# Side-chain edits in a minibinder against an ABM domain-containing protein

The target was an ABM domain-containing protein from Alphaproteobacteria, and the sequence used may represent a single domain of it. Its binding site comprised two helical segments, a short stretch of strand and adjoining loop residues.

Target sequence: MSNETIHIHLKVGVPPENAADFEGLMKELVARTKQEPGTLVYEWYRSENGRFWHILERYADAENGDLHVKGFAENYAARFLGLIDSSEAIVSDNATPFIKGVLEGIAPIYVTEQGGFNRF

Starting binder sequence (74 residues): MNFEMRILLELLKILRLVANPKRQEEIMRAVDETEAKVRRRFAEIGESPGGAEERKRVRKEILRELEEIRARNK

In silico complex, binder last:
């Protein structure tokens, strides 16, 4: 049906002194993003020792990806980037020029879908 | 490029991308000045392990300045 979905996987390091603030930011972002019907997946996972977070994002299409990322850039990016001490990203290569521009500084690895499905 | 400088340059890039059209000249000027400051401060510190704490201090200082620019962007 839709090869339009955009996938972003972020892995970020969060120093222990920033853990409470980062968790609060995560709760804020989850609550806001839940109101975006075109954000299909928005899941935040924390490593066993609490040092790293993995954020899995999936947007229905280019328009919905841009909608989320623009709001993030405008309202949250400064807080988010200020709380981390490392970042890695894997992004589907169908991300828009705007999304690619916002993510450029964290040097994402772009990947192309080769198959698979989602059934939930 | 060290992670601290990279984060600051990324935030400056984001501010350019989302600058309020009604305040664009003011925002772009502040961003240009801050970018020049970032590049100067990090060149003075360098990449050595001995500069790690100073790089973190500069990151914190500049993050506060960027927050002020972001507030004016509204």
């Amino acid at each position: 049906m839709s090869n339009e979905t955009i996938h972003i996987h972020l892995k970020v390091g969060v120093p222990p002194e920033n853990a409470a603030d980062f968790e609060g930011l995560m709760k804020e972002l989850v609550a806001r993003t839940k109101q975006e019907p075109g954000t299909l997946v928005y899941e935040w996972y924390r490593s066993e020792n609490g040092r790293f977070w993995h954020i899995l994002e999936r947007y229905a299409d280019a328009e919905n990806g841009d909608l989320h990322v623009k709001g993030f850039a405008e309202n949250y990016a400064a807080r988010f980037l200020g709380l981390i001490d490392s970042s890695e990203a894997i992004v589907s290569d169908n991300a828009t020029p705007f999304i690619k521009g916002v993510l450029e500084g964290i040097a994402p690895i772009y990947v192309t879908e080769q198959g698979g499905f989602n059934r939930f | 490029m060290n992670f601290e400088m990279r984060i600051l340059l990324e935030l400056l890039k984001i501010l350019r991308l989302v600058a309020n059209p009604k305040r664009q000249e003011e925002i772009m000027r502040a961003v240009d000045e801050t970018e020049a400051k970032v590049r100067r401060r990090f060149a003075e510190i360098g990449e050595s392990p001995g500069g790690a704490e100073e790089r973190k201090r500069v990151r914190k200082e500049i993050l506060r300045e960027l927050e002020e620019i972001r507030a004016r962007n509204k």

On the target, the site ran from Ala73 to Ser87 and from Phe98 to Ala107. The binder laid its first helix across this surface, while its third helix approached target Gly82. All structures and effects described here were predicted, and none rests on measurement. Each trial was made on, and compared with, the working design, meaning the best variant up to that point.

## Trial 1: arginine 6 to tyrosine and glutamate 10 to lysine

Changing arginine 6 to tyrosine and glutamate 10 to lysine was computed to be strongly unfavorable. Binder Glu10 had rested against target Gly105 and hydrogen-bonded to its backbone, while binder Arg6 only grazed it. The variant could not be placed reliably on the target, and neither edit could be blamed individually.

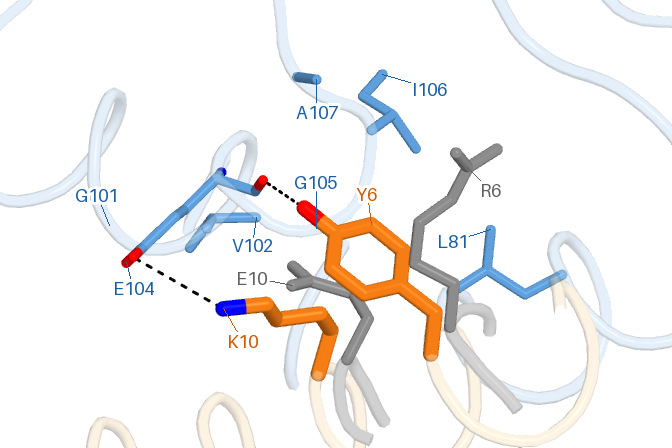
Arginine 6 to tyrosine and glutamate 10 to lysine near target Glu104 and Gly105, with old side chains in gray, new ones in orange and target residues in blue. The close-ups each come from a single predicted structure, whose polar contacts are dashed; the text goes by what most predictions agree on, which may be fewer bonds.

## Trial 2: glutamate 10 to proline and arginine 70 to lysine

With glutamate 10 changed to proline and arginine 70 to lysine, the design was predicted to bind worse. Binder Lys70 gained a hydrogen bond to the backbone of target Glu74, but Pro10 lost the bond to target Gly105. Binder Phe3 and Arg59 also lost some contacts. Proline may have distorted the first helix, although its effect was not isolated.

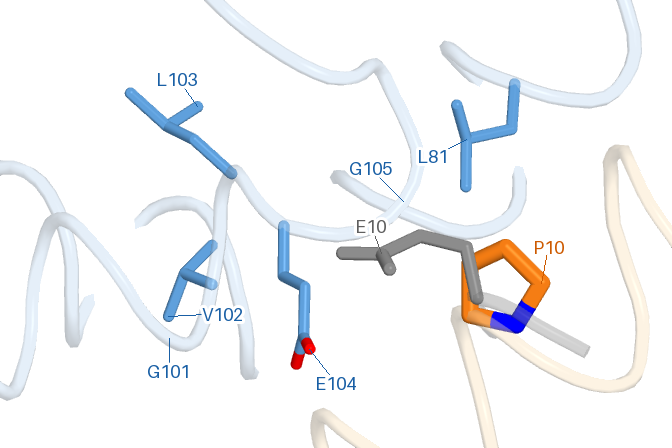
Glutamate 10 to proline, with target Val102, Glu104 and Gly105.

## Trial 3: arginine 59 to phenylalanine

Editing arginine 59 to phenylalanine left predicted binding about the same, and the edit was not kept. Binder Arg59 had hydrogen-bonded to the backbone of target Leu81, Gly82 and Ile84, whereas the ring lay against Gly82. Glycine leaves the main chain exposed, and covering it may have compensated for the lost bonds.

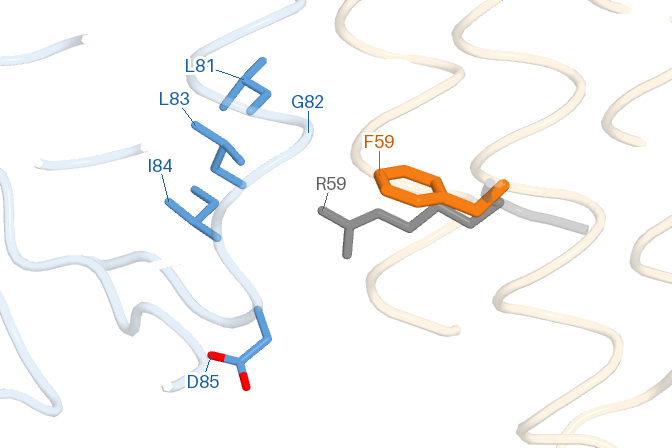
Arginine 59 to phenylalanine, with target Leu81, Gly82 and Ile84.

## Trial 4: lysine 13 to arginine and glutamate 67 to alanine

The combination of lysine 13 to arginine and glutamate 67 to alanine was computed to be neutral and was set aside. Binder Arg13 preserved the salt bridge with target Glu104 and added a hydrogen bond to the backbone of target Val102, but packed less against Gly101. Binder position 67 made no persistent contact in either form.

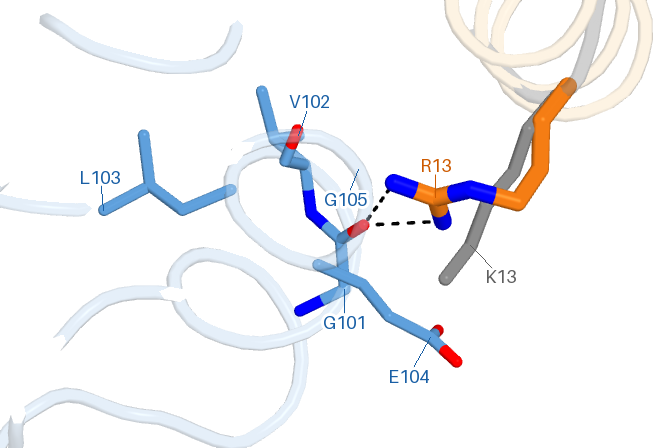
Lysine 13 to arginine, with target Gly101, Val102 and Glu104.

## Trial 5: isoleucine 14 to tryptophan

Predicted binding became far worse on changing isoleucine 14 to tryptophan. Binder Ile14 had sat against target Ala73 and Val102, bridging the helical segments of the site. No dependable arrangement emerged for the variant, plausibly because the indole ring was too large for that space.

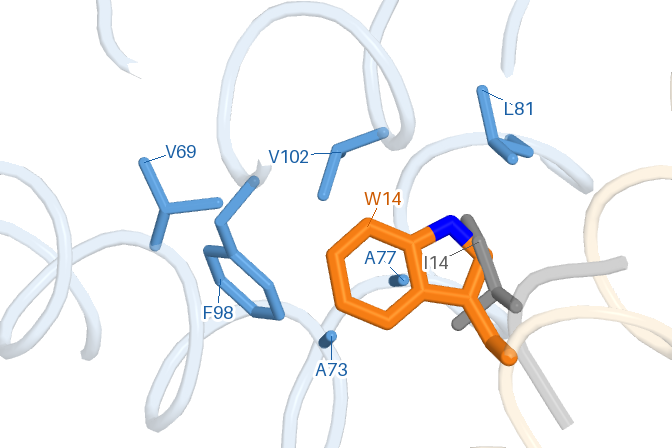
Isoleucine 14 to tryptophan, with target Ala73, Ala77 and Val102.

## Trial 6: arginine 59 to histidine

The edit of arginine 59 to histidine was computed to be unfavorable. Binder His59 gave up arginine's hydrogen bonds to the target backbone and formed no lasting contact in their place. Unlike phenylalanine, it apparently offered nothing to offset the loss.

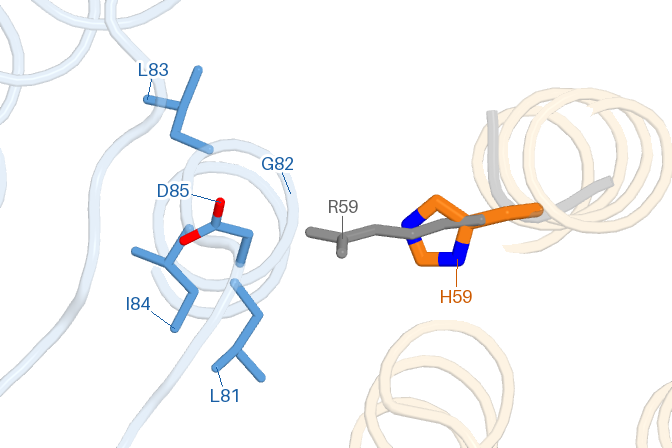
Arginine 59 to histidine, with target Leu81, Gly82 and Ile84.

## Trial 7: arginine 70 to threonine

Changing arginine 70 to threonine gave a variant predicted to bind better, which became the working design. Both side chains, late in the binder's third helix, only brushed target Glu74 and Ala78, so local contacts did not explain the gain. Elsewhere, binder Ile14 reached target Ala77 and binder Val18 reached target Phe98, while binder Arg59 lost its bond to target Gly82. The first helix may have settled more closely onto the site.

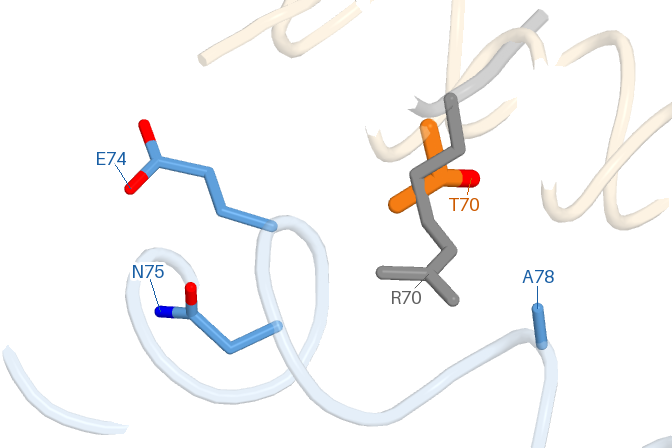
Arginine 70 to threonine, with target Glu74, Asn75 and Ala78.

## Trial 8: phenylalanine 3 to aspartate

Converting phenylalanine 3 to aspartate was computed to be unfavorable. Binder Phe3 had covered target Ile84, Asp85 and Ser86, whereas Asp3 made only marginal contact with Asp85. Binder Lys13 also lost packing. Removal of the broad aromatic surface was a likely cause, perhaps compounded by repulsion between the aspartates.

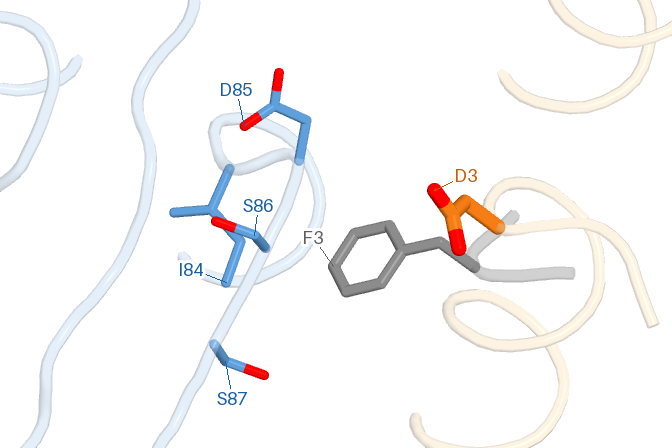
Phenylalanine 3 to aspartate, with target Ile84, Asp85 and Ser86.

## Trial 9: valine 18 to histidine

After the edit of valine 18 to histidine, the design was predicted to bind far worse. Binder His18 formed a hydrogen bond to target Glu74 but lost valine's contact with target Phe98. Binder Lys13 and Ile14 lost packing too, although Lys13 gained a bond to the target backbone. The larger, more polar ring seemed to disturb a close fit that the new hydrogen bonds could not replace.

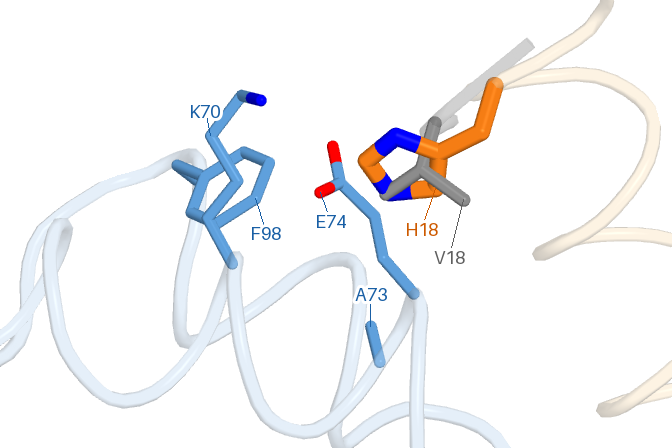
Valine 18 to histidine, with target Ala73, Glu74 and Phe98.

## Trial 10: leucine 11 to valine and leucine 63 to tyrosine

Together, leucine 11 to valine and leucine 63 to tyrosine were computed to be unfavorable. The shorter binder Val11 still met target Ala78 and Leu81 but no longer reached Ala77. Binder Tyr63 stayed against target Gly82, extended onto Ala78 and Arg79, and hydrogen-bonded to the Ala78 backbone. Either thinner packing under the first helix or added bulk under the third could have been responsible.

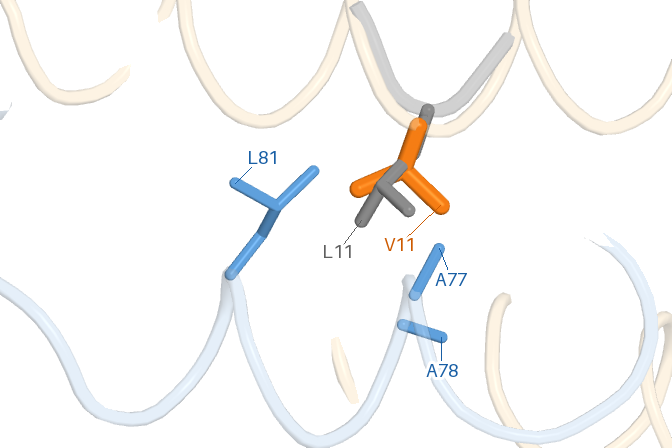
Leucine 11 to valine, with target Ala77, Ala78 and Leu81.

## Trial 11: glutamate 10 to glycine

The edit of glutamate 10 to glycine was computed to be strongly favorable and was carried forward. Binder Gly10 scarcely contacted target Gly105, and binder Arg6 now hydrogen-bonded to that residue's backbone instead. Glycine usually costs helix stability, but here it may have made room for Arg6 and removed a negative charge near target Glu104, without the backbone distortion expected of proline.

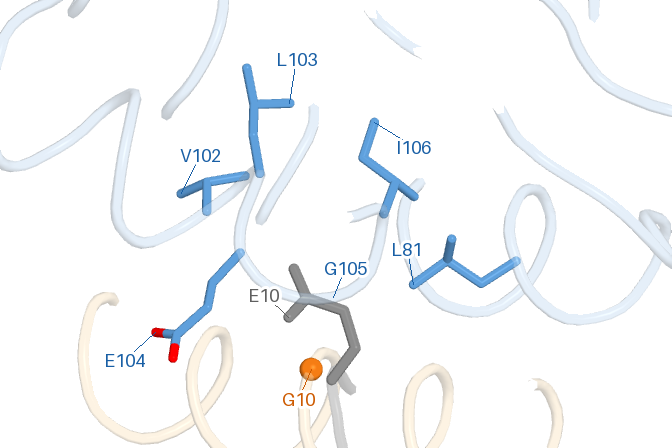
Glutamate 10 to glycine, with target Glu104, Gly105 and Ile106.

## Trial 12: arginine 59 to phenylalanine

Repeated on the working design containing Gly10 and Thr70, arginine 59 to phenylalanine made no appreciable difference to predicted binding. Hydrogen bonds to the backbone of target Leu81 and Ile84 gave way to ring contact with Gly82. The exchange again appeared even, and the binder retained Arg59.

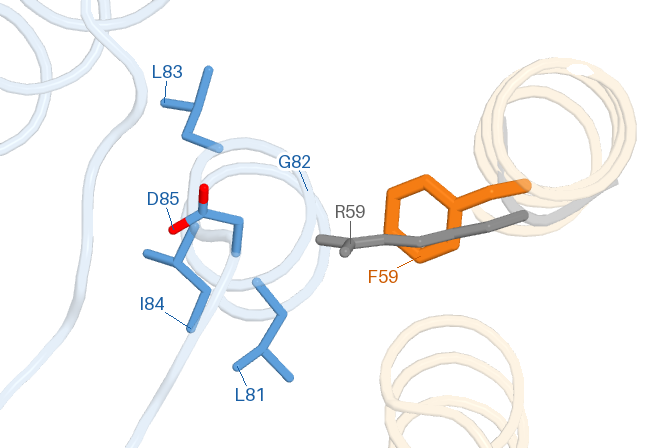
Arginine 59 to phenylalanine, with target Leu81 through Asp85.

## Trial 13: phenylalanine 3 to lysine and arginine 6 to lysine

A variant combining phenylalanine 3 to lysine with arginine 6 to lysine was predicted to bind far worse. Binder Lys3 merely skimmed target Asp85, abandoning the surface the ring had covered. Binder Lys6 kept neither arginine's hydrogen bond nor its close contact with target Gly105. Both losses probably loosened the start of the first helix, though their shares could not be separated.

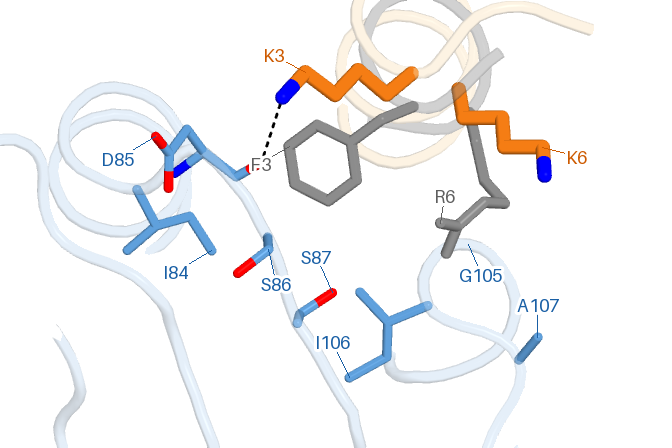
Phenylalanine 3 to lysine and arginine 6 to lysine, with target Ile84, Asp85, Ser86 and Gly105.

## Trial 14: arginine 59 to phenylalanine and leucine 63 to valine

Pairing arginine 59 to phenylalanine with leucine 63 to valine was computed to be favorable, and both edits entered the working design. Binder Phe59 again traded hydrogen bonds for contact with target Gly82, which Val63 touched as leucine had. Binder Val18 additionally reached target Ala73. Because Phe59 alone had been neutral, the gain appeared to require Val63, perhaps because a smaller neighbor accommodated the ring. Val63 was not tested alone.

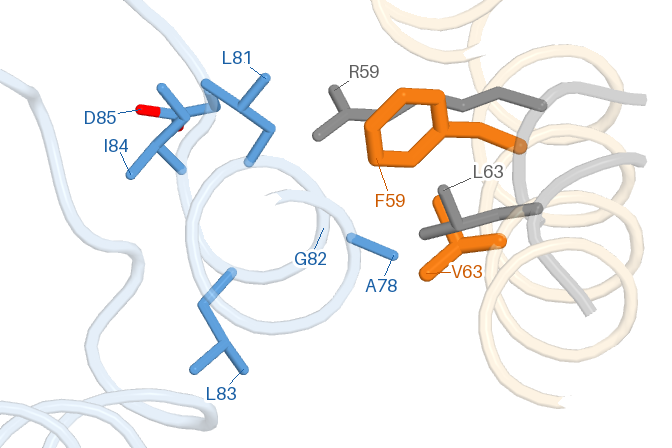
Arginine 59 to phenylalanine and leucine 63 to valine, with target Ala78, Leu81 and Gly82.

## Trial 15: threonine 70 to phenylalanine and lysine 74 to arginine

Predicted binding was essentially unchanged by threonine 70 to phenylalanine and lysine 74 to arginine, so neither was retained. Binder Phe70 lay more fully against target Glu74 and Ala78. At the binder's end, Arg74 replaced a hydrogen bond to target Asn75 with packing there and a bond to the Glu74 backbone. Contacts lost by binder Ile14 and Val18 may have cancelled any benefit.

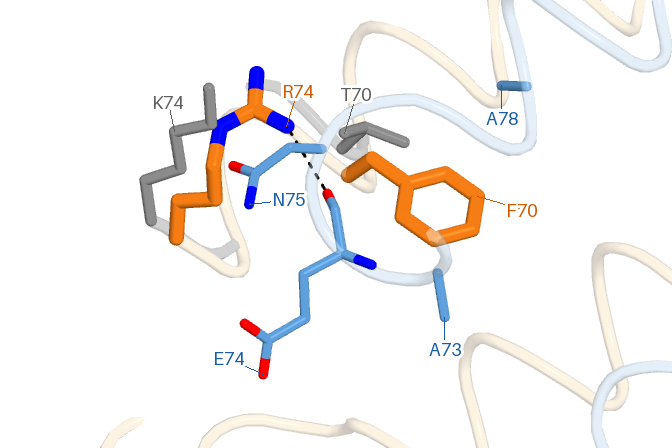
Threonine 70 to phenylalanine and lysine 74 to arginine, with target Glu74, Asn75 and Ala78.

## Trial 16: isoleucine 7 to threonine

Changing isoleucine 7 to threonine was computed to be neutral, and the working design kept isoleucine. Both binder side chains rested on target Leu81. Threonine shares isoleucine's beta branching and carries a methyl group, which apparently sufficed for this contact.

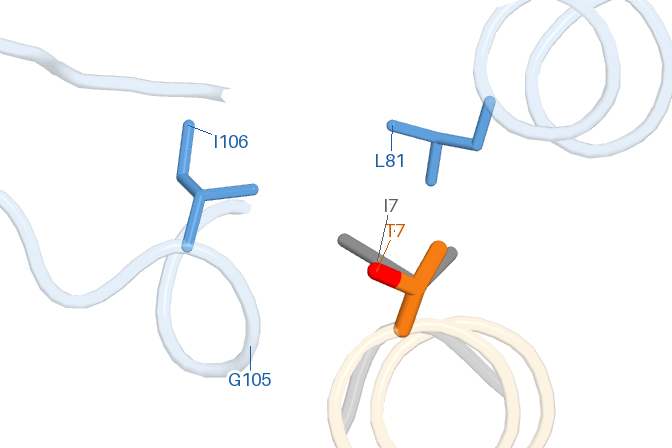
Isoleucine 7 to threonine, with target Leu81, Gly105 and Ile106.

## The final design

The best design overall came from trial 14 and was predicted to bind far better than the start, with a confidently modelled interface. It carried glutamate 10 to glycine, arginine 59 to phenylalanine, leucine 63 to valine and arginine 70 to threonine.

Final binder sequence: MNFEMRILLGLLKILRLVANPKRQEEIMRAVDETEAKVRRRFAEIGESPGGAEERKRVFKEIVRELEEITARNK

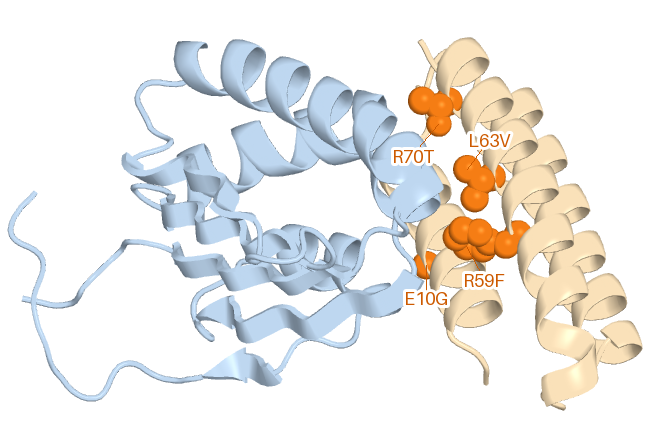
The final complex, with the target in pale blue, the binder in pale orange and side chains that differ from the start as orange spheres.

## What the predictions favored against this target

The predictions favored a closely fitted, largely nonpolar face on the binder's first helix. Aromatic Phe3 covered target Ile84 to Ser86, and aliphatic Leu11, Ile14, Leu17 and Val18 met the surface formed by target Ala73, Ala77, Ala78, Leu81, Phe98 and Val102. Binder position 7 accepted isoleucine or threonine. Opposite target Gly105, the preferred binder arrangement was glycine at position 10 with arginine at 6, while lysine or arginine at 13 paired with target Glu104.

On the binder's third helix, the predictions favored Phe59 together with Val63 over target Gly82, and threonine rather than arginine at position 70. They argued against aspartate at binder position 3, tryptophan at 14, and histidine at 18 or 59. Lysine at 3, 6 or 10, tyrosine at 6 or 63, proline at 10 and valine at 11 appeared only in unfavorable pairs, so the case against each was less certain. Added hydrogen bonds did not reliably improve predicted binding, and a snug fit of the first helix on this alanine- and glycine-rich site appeared to matter more.